The target is a helix-turn-helix transcriptional regulator from Fastidiosibacteraceae.

Target sequence: MSISKNKLSAAQAISEITGHLYFGDMVKSLRMCDNISQAEMARSIGISRQYLCNIESGERKADVELALKFAEYLKHPKEFFISRLLEDQLYTAGLDYTITLKAS

Starting nanobody, numbered sequentially along the chain: QVQLVESGGGVVQAGGSLRLSCAASGSIRDFLIMAWYRQAPGNVRRLVAAIFDGSDFTNYEDSVRGRFTISRDNAENTVSLQMNSLKPEDTAIYYCNVLGYRRLPGGNPPSWGQGTQVTVSS

The two are predicted to dock like this:
Amino acid sequence: MSISKNKLSAAQAISEITGHLYFGDMVKSLRMCDNISQAEMARSIGISRQYLCNIESGERKADVELALKFAEYLKHPKEFFISRLLEDQLYTAGLDYTITLKAS
Amino acid sequence: QVQLVESGGGVVQAGGSLRLSCAASGSIRDFLIMAWYRQAPGNVRRLVAAIFDGSDFTNYEDSVRGRFTISRDNAENTVSLQMNSLKPEDTAIYYCNVLGYRRLPGGNPPSWGQGTQVTVSS
């Protein structure tokens, strides 16, 4: 089920109950801070607008490669973006952990 | 729902310094990202500097790197932007913005205050 005007995704439904900020919410907020449309951002990073919309709504999960493209496009630290991606995945699995990435 | 009040702007000659401050309606310990943006006349609002909770990482626009420093002060509950070696090109309205750790009802769209004017004369 894609997120739509009628129904929250599973991630959004959990977020409404717990107040957890999922990865897609962060991406959406940062994109909007820069006054960038979904179409413009999707085109620049090489995905469809609908795919980006589904990521931002939580209907679809980003992988590490896509999260790196988001970080580069939005000009934010890749380690921060990957940490948030992984924390979100753990939270969905019922684990409330903090992740900090270190280069080795 | 977060209200942001920027202060510290003014008129200064090139080479001068200013320190901007941002007060938020909630505790700054609740923010994941704290940032300063600026909007020059006739231009779109652009990121100037950001600080990220849970790391030492800061991010700066290239034109201000080495001259501006973003910091937070949990005791004073403020986010600040120290601006040194100011240039006429730094003239703009400066806005702070924050992203909290928690999802608000309906999501977290950006919310902007009135900003603080910085004018650098040559």

All structures and binding outcomes here are computed, and none has been measured.

What happens when the nanobody's CDR2 takes the mutation D53Q?

Prediction: The modelled interface deteriorates sharply, and the binder can no longer be placed reliably. Asp53 only grazes the target's Phe80, so its contacts do not explain the loss. The short, charged side chain may matter for the shape of the loop.

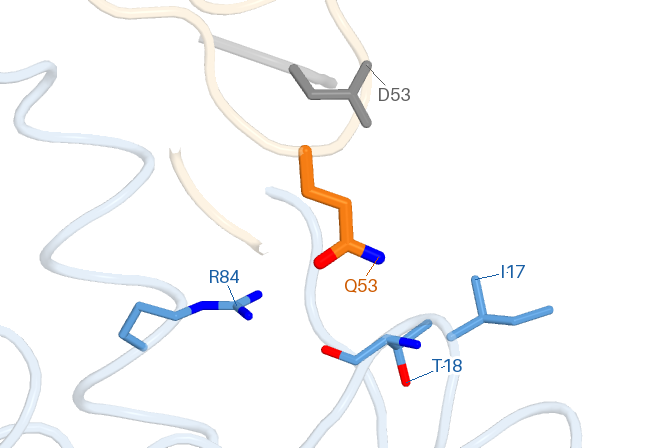
D53Q near target Ile17, Thr18 and Arg84, with the old side chain gray, the new one orange and the target's residues blue. Dashes in these pictures mark polar contacts in a single prediction; the text follows the consensus of the predictions, so the two can differ.

How does the starting design respond to R102P in CDR3?

Prediction: Predicted binding is greatly reduced, with no dependable binding mode. Arg102 hydrogen-bonds to the backbone of target Thr18 and lies against Gly19. Proline cannot donate that bond, and its ring may also force the loop into an unsuitable shape.

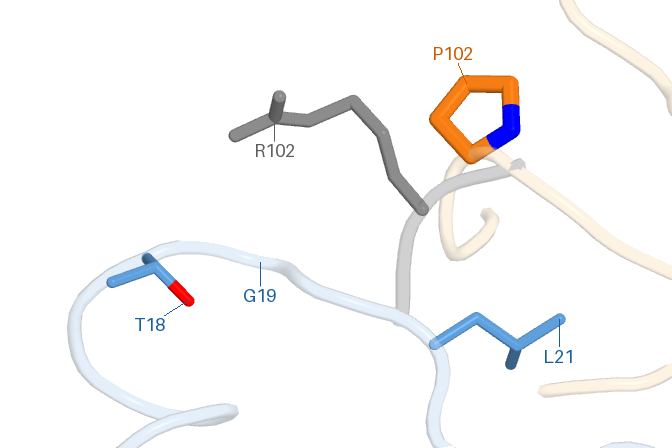
R102P laid onto the earlier design's pose, with target Thr18, Gly19 and Leu21.

What comes of combining L32I in CDR1 with F52Y and F57Y in CDR2?

Prediction: The modelled interface improves, making this the best design so far, and all three mutations carry forward. Ile32 meets target Phe80 and Arg84 just as leucine does. Tyr52 keeps the ring contacts with target Pro77 and Phe80, and hydrogen-bonds to His76 where phenylalanine merely touches it.

Tyr57 moves from target Pro77 to Glu79 and Phe80 and hydrogen-bonds to the backbone of target Leu101. The binder's Gly54 backbone also gains a bond to target Thr100. Tyrosine plausibly suits this patch by offering both a flat ring and a hydroxyl, though no single mutation can take the credit.

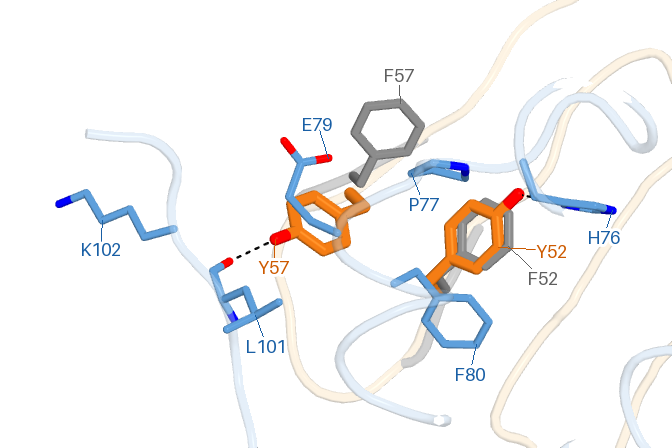
F57Y and F52Y with target His76, Pro77, Glu79, Phe80 and Leu101.

Where do Y52S and N59D in CDR2, together with L99Q in CDR3, take this design?

Prediction: The combination is predicted to be severely damaging and leaves the binder's position unresolved. Serine removes the ring that rests on target Pro77 and Phe80. Aspartate lacks the amide with which Asn59 bonds to the backbone of target Lys75, and glutamine brings polarity to the nonpolar Leu21 and Met26. Any of these could contribute.

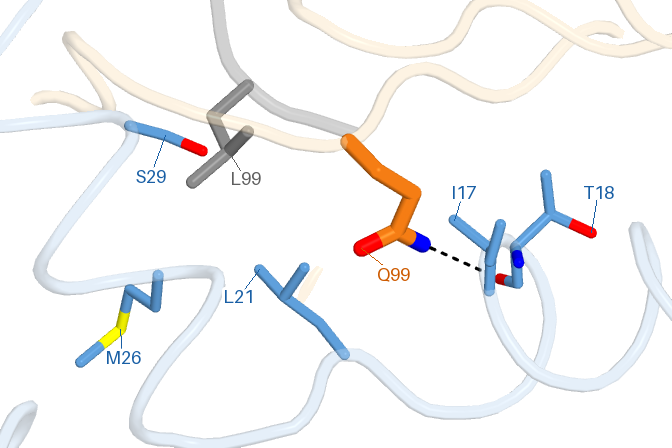
L99Q with target Leu21, Met26 and Ser29.

What does R103M in CDR3 do to the best design so far?

Prediction: It is predicted to weaken binding. Arg103 forms salt bridges with target Glu16 and Asp25, touches Leu21 and makes a backbone hydrogen bond with Gly19. Methionine is long but uncharged and holds no lasting contact, which suggests that this acidic patch favors a positive charge. A new contact between binder Leu99 and target Ser29 does not make up the difference.

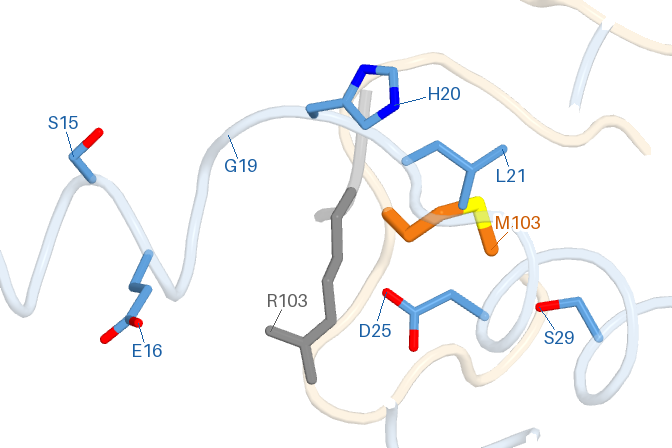
R103M with target Glu16, Gly19, Leu21 and Asp25.

And if I32L restores the original residue in CDR1?

Prediction: Predicted binding is essentially unchanged, and Ile32 stays. Both isomers sit against target Phe80 and Arg84, so their branching seems to matter little. The earlier gain therefore probably comes from one or both CDR2 tyrosines.

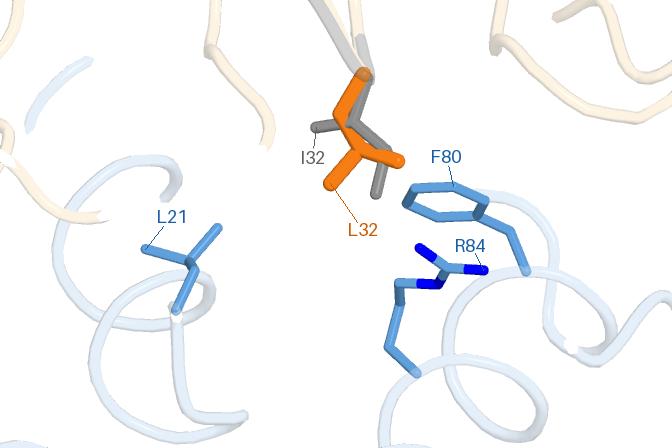
I32L with target Leu21, Phe80 and Arg84.

How does the binder fare with Y52I in CDR2 plus N108D and P110H in CDR3?

Prediction: The modelled interface deteriorates badly, and no trustworthy arrangement emerges. Isoleucine has neither the ring of Tyr52 nor its hydroxyl for target His76. Aspartate adds charge where the Asn108 backbone bonds to target Ser29, and histidine replaces the compact proline beside target Met32 and Cys33. Their separate effects cannot be read from this design.

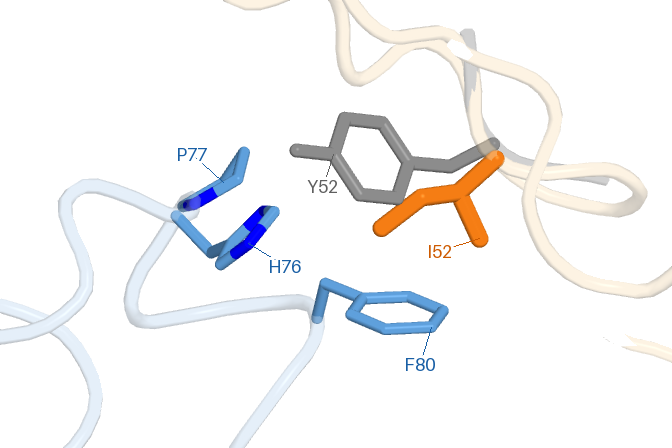
Y52I laid onto the earlier design's pose, with target His76, Pro77 and Phe80.

What is the effect of P109Y in CDR3?

Prediction: The mutation is predicted to be tolerated, with no clear gain, and is not kept. Pro109 just brushes target Met32, whereas tyrosine lies against both Met32 and Lys28 and hydrogen-bonds to the lysine. Extra contacts, then, need not make a better design.

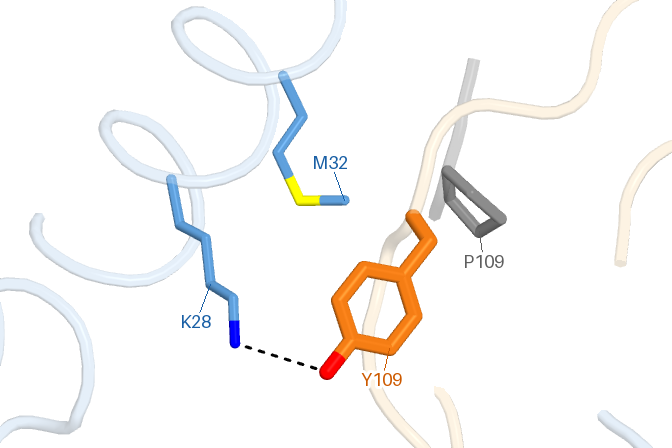
P109Y with target Lys28 and Met32.

What follows when CDR3 takes G107R, P109E and P110H at once?

Prediction: Predicted binding is reduced. Position 107 stays clear of the target as either residue, and Glu109 gives up proline's light touch on target Met32. His110 also leaves Met32, meeting target Ser29, Leu30 and Cys33 and bonding to the Ser29 backbone.

Binder Ile32 and Leu99 gain contacts, but Arg103 loses its links to target Gly19, Leu21 and Asp25. Replacing a glycine and two prolines may reshape the loop enough to dislodge that arginine.

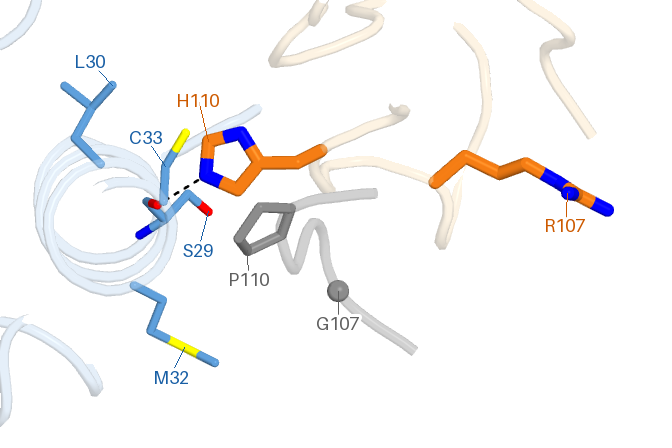
P110H and G107R with target Ser29, Leu30, Met32 and Cys33.

What does the mutation I33G in CDR1 bring?

Prediction: It is predicted to weaken binding greatly. Ile33 nestles against target Leu30 and Phe80, which glycine cannot reach. The binder shifts, and although its Ile32 picks up target Met26, its Leu99 leaves Leu21 and Met26 and its Arg102 leaves Gly19. Hydrophobic bulk at position 33 appears to seat the wider interface.

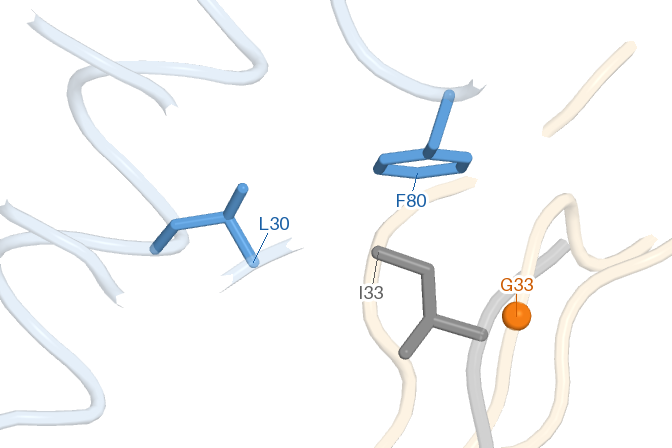
I33G with target Leu30 and Phe80.

How do Y52P in CDR2 and L99G and R102S in CDR3 play out together?

Prediction: Predicted binding is drastically reduced, and the model finds no convincing fit. The design loses the tyrosine at target His76, Pro77 and Phe80, the leucine at Leu21 and Met26, and the arginine beside Gly19. Proline and glycine also alter backbone flexibility, so several causes are possible.

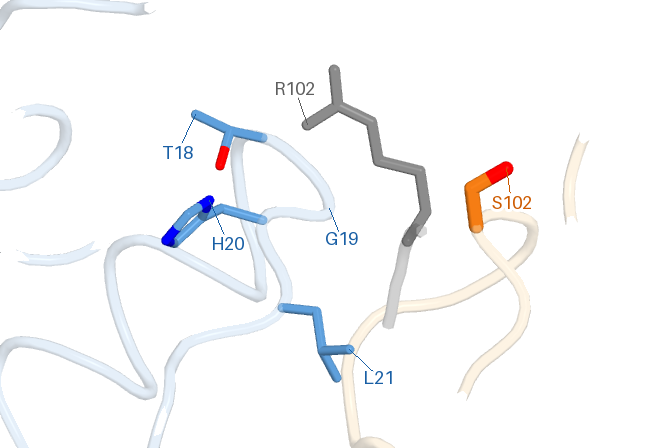
R102S laid onto the earlier design's pose, with target Thr18, Gly19, His20 and Leu21.

What about R102Y in CDR3?

Prediction: This mutation is predicted to be advantageous and carries forward in the new best design so far. By this stage Arg102 only rests against target Gly19, and tyrosine merely skims Gly19 and Leu21. Elsewhere, binder Ile33 gains target Met26 and binder Leu99 gains Ser29, while Arg103 lets go of Leu21. The benefit may be indirect, with the ring helping its neighbors settle.

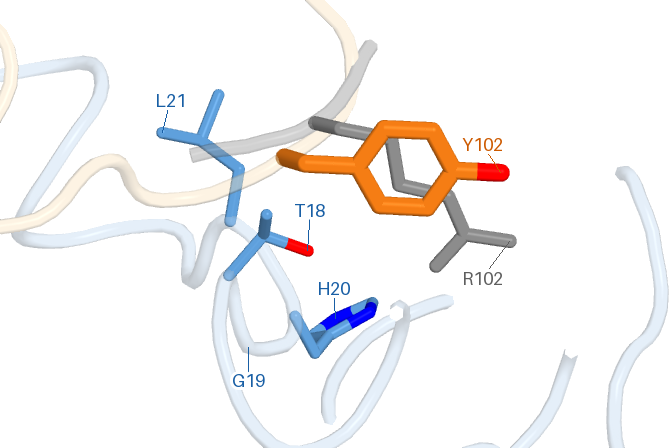
R102Y with target Thr18, Gly19, His20 and Leu21.

How does that design respond to Y57R in CDR2 with L99I and R103G in CDR3?

Prediction: The modelled interface deteriorates severely, leaving the binder's placement uncertain. Arginine replaces the ring that meets target Glu79 and Phe80 and the hydroxyl suited to target Leu101's backbone. Isoleucine changes the shape presented to target Leu21, Met26 and Ser29, and glycine cannot form a salt bridge with Asp25. The earlier R103M result makes that last mutation suspect, without clearing the others.

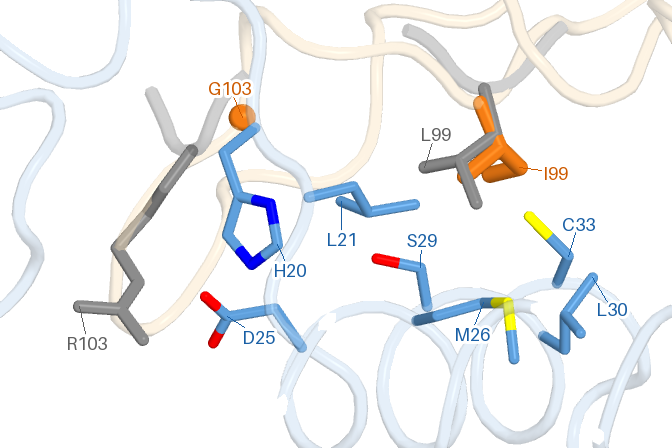
R103G and L99I with target Leu21, Asp25, Met26 and Ser29.

What does P110H in CDR3 do on its own?

Prediction: The change is predicted to be damaging. Pro110 fits against target Met32 and Cys33, while histidine finds no stable partner here. Binder Ile33, Asn59 and Leu99 also lose touch with target Met26, Pro77 and Ser29, respectively. Every design with His110 falls behind, suggesting that the rigid, nonpolar proline suits this spot better.

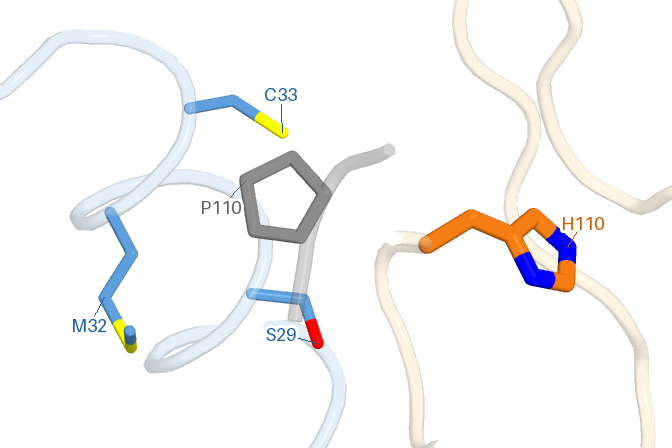
P110H with target Ser29, Met32 and Cys33.

How does N108S in CDR3 compare with the best design so far?

Prediction: Predicted binding is reduced. Serine keeps the backbone bond to target Ser29 but loses asparagine's contact with Leu21. Binder Arg103 and Pro109 gain contacts, while Ile33, Leu99 and Pro110 come away from target Met26, Ser29 and Met32, respectively. The longer asparagine may help hold the loop in place.

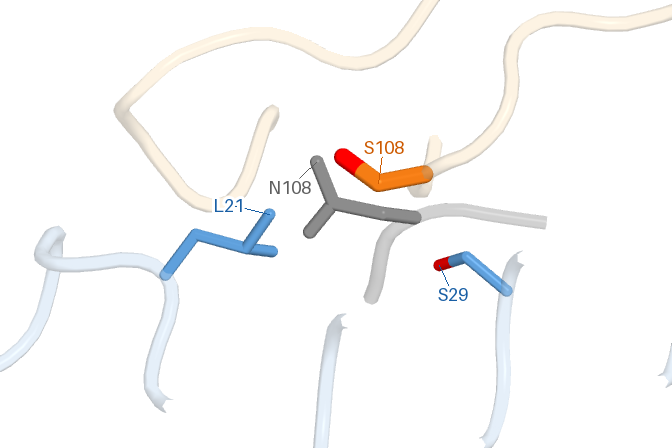
N108S with target Leu21 and Ser29.

What happens with Y102S in CDR3?

Prediction: Serine here is predicted to weaken binding substantially. Where tyrosine touches the target only lightly, Ser102 makes a backbone hydrogen bond with target Gly19, but binder Arg103 loses its own. New contacts from binder Ile32 to target Leu21 and from Leu99 to Leu30 do not compensate. With tyrosine ahead of arginine, and serine and proline far behind, a large side chain may be what keeps this loop aligned.

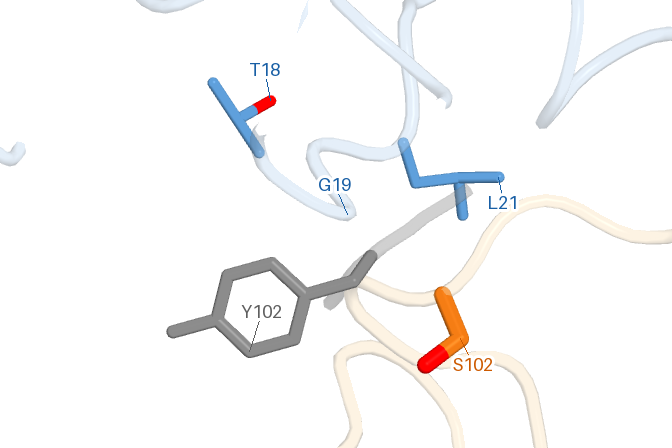
Y102S with target Thr18, Gly19 and Leu21.

And what is the outcome of R103S in CDR3?

Prediction: The modelled interface deteriorates. Arg103 makes backbone hydrogen bonds with target Thr18 and Gly19, leans on Tyr22 and forms a salt bridge with Asp25. Serine manages only a hydrogen bond to Asp25. Since methionine also falls short, neither polarity nor length alone seems able to replace arginine.

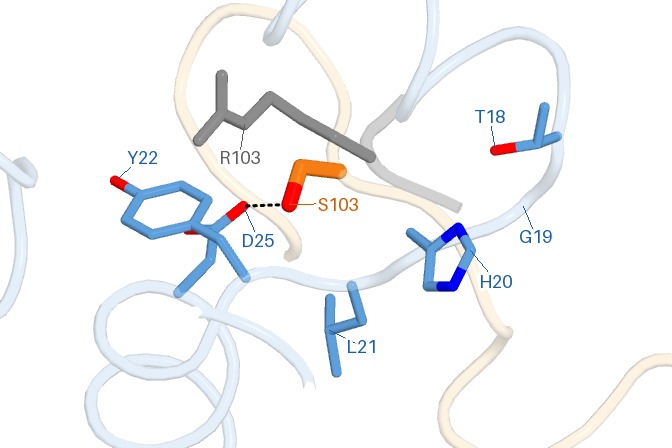
R103S with target Thr18, Gly19, Tyr22 and Asp25.

The best design overall carries L32I, F52Y, F57Y and R102Y. Its interface is modelled with confidence, and its predicted binding is greatly improved over the start.

Final sequence: QVQLVESGGGVVQAGGSLRLSCAASGSIRDFIIMAWYRQAPGNVRRLVAAIYDGSDYTNYEDSVRGRFTISRDNAENTVSLQMNSLKPEDTAIYYCNVLGYYRLPGGNPPSWGQGTQVTVSS

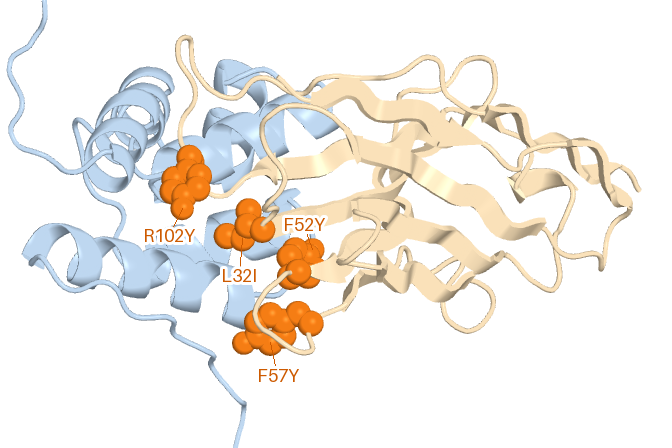
The final complex, with the target pale blue, the binder pale orange and the side chains that differ from the start as orange spheres.

What, then, does this target want from a binder? The predictions favor a hydrophobic center, with binder Ile33 and Leu99 covering target Leu21, Met26, Leu30 and Phe80, and either isoleucine or leucine at position 32. They favor tyrosines at binder positions 52 and 57, judged as a pair, for ring contacts around target Phe80 and hydrogen bonds to His76 and Leu101. Asp53 is best retained, and Asn59 supplies a bond to the target's Lys75 backbone.

In CDR3, the predictions favor a bulky tyrosine at 102, arginine at 103 for target Asp25, asparagine at 108 and proline at 110, which joins framework Tyr37 and Trp112 around target Cys33. Position 109 accepts proline or tyrosine. They argue against shrinking residues 33, 102 or 108, removing the charge at 103, and placing glutamine at 53, proline at 102 or histidine at 110.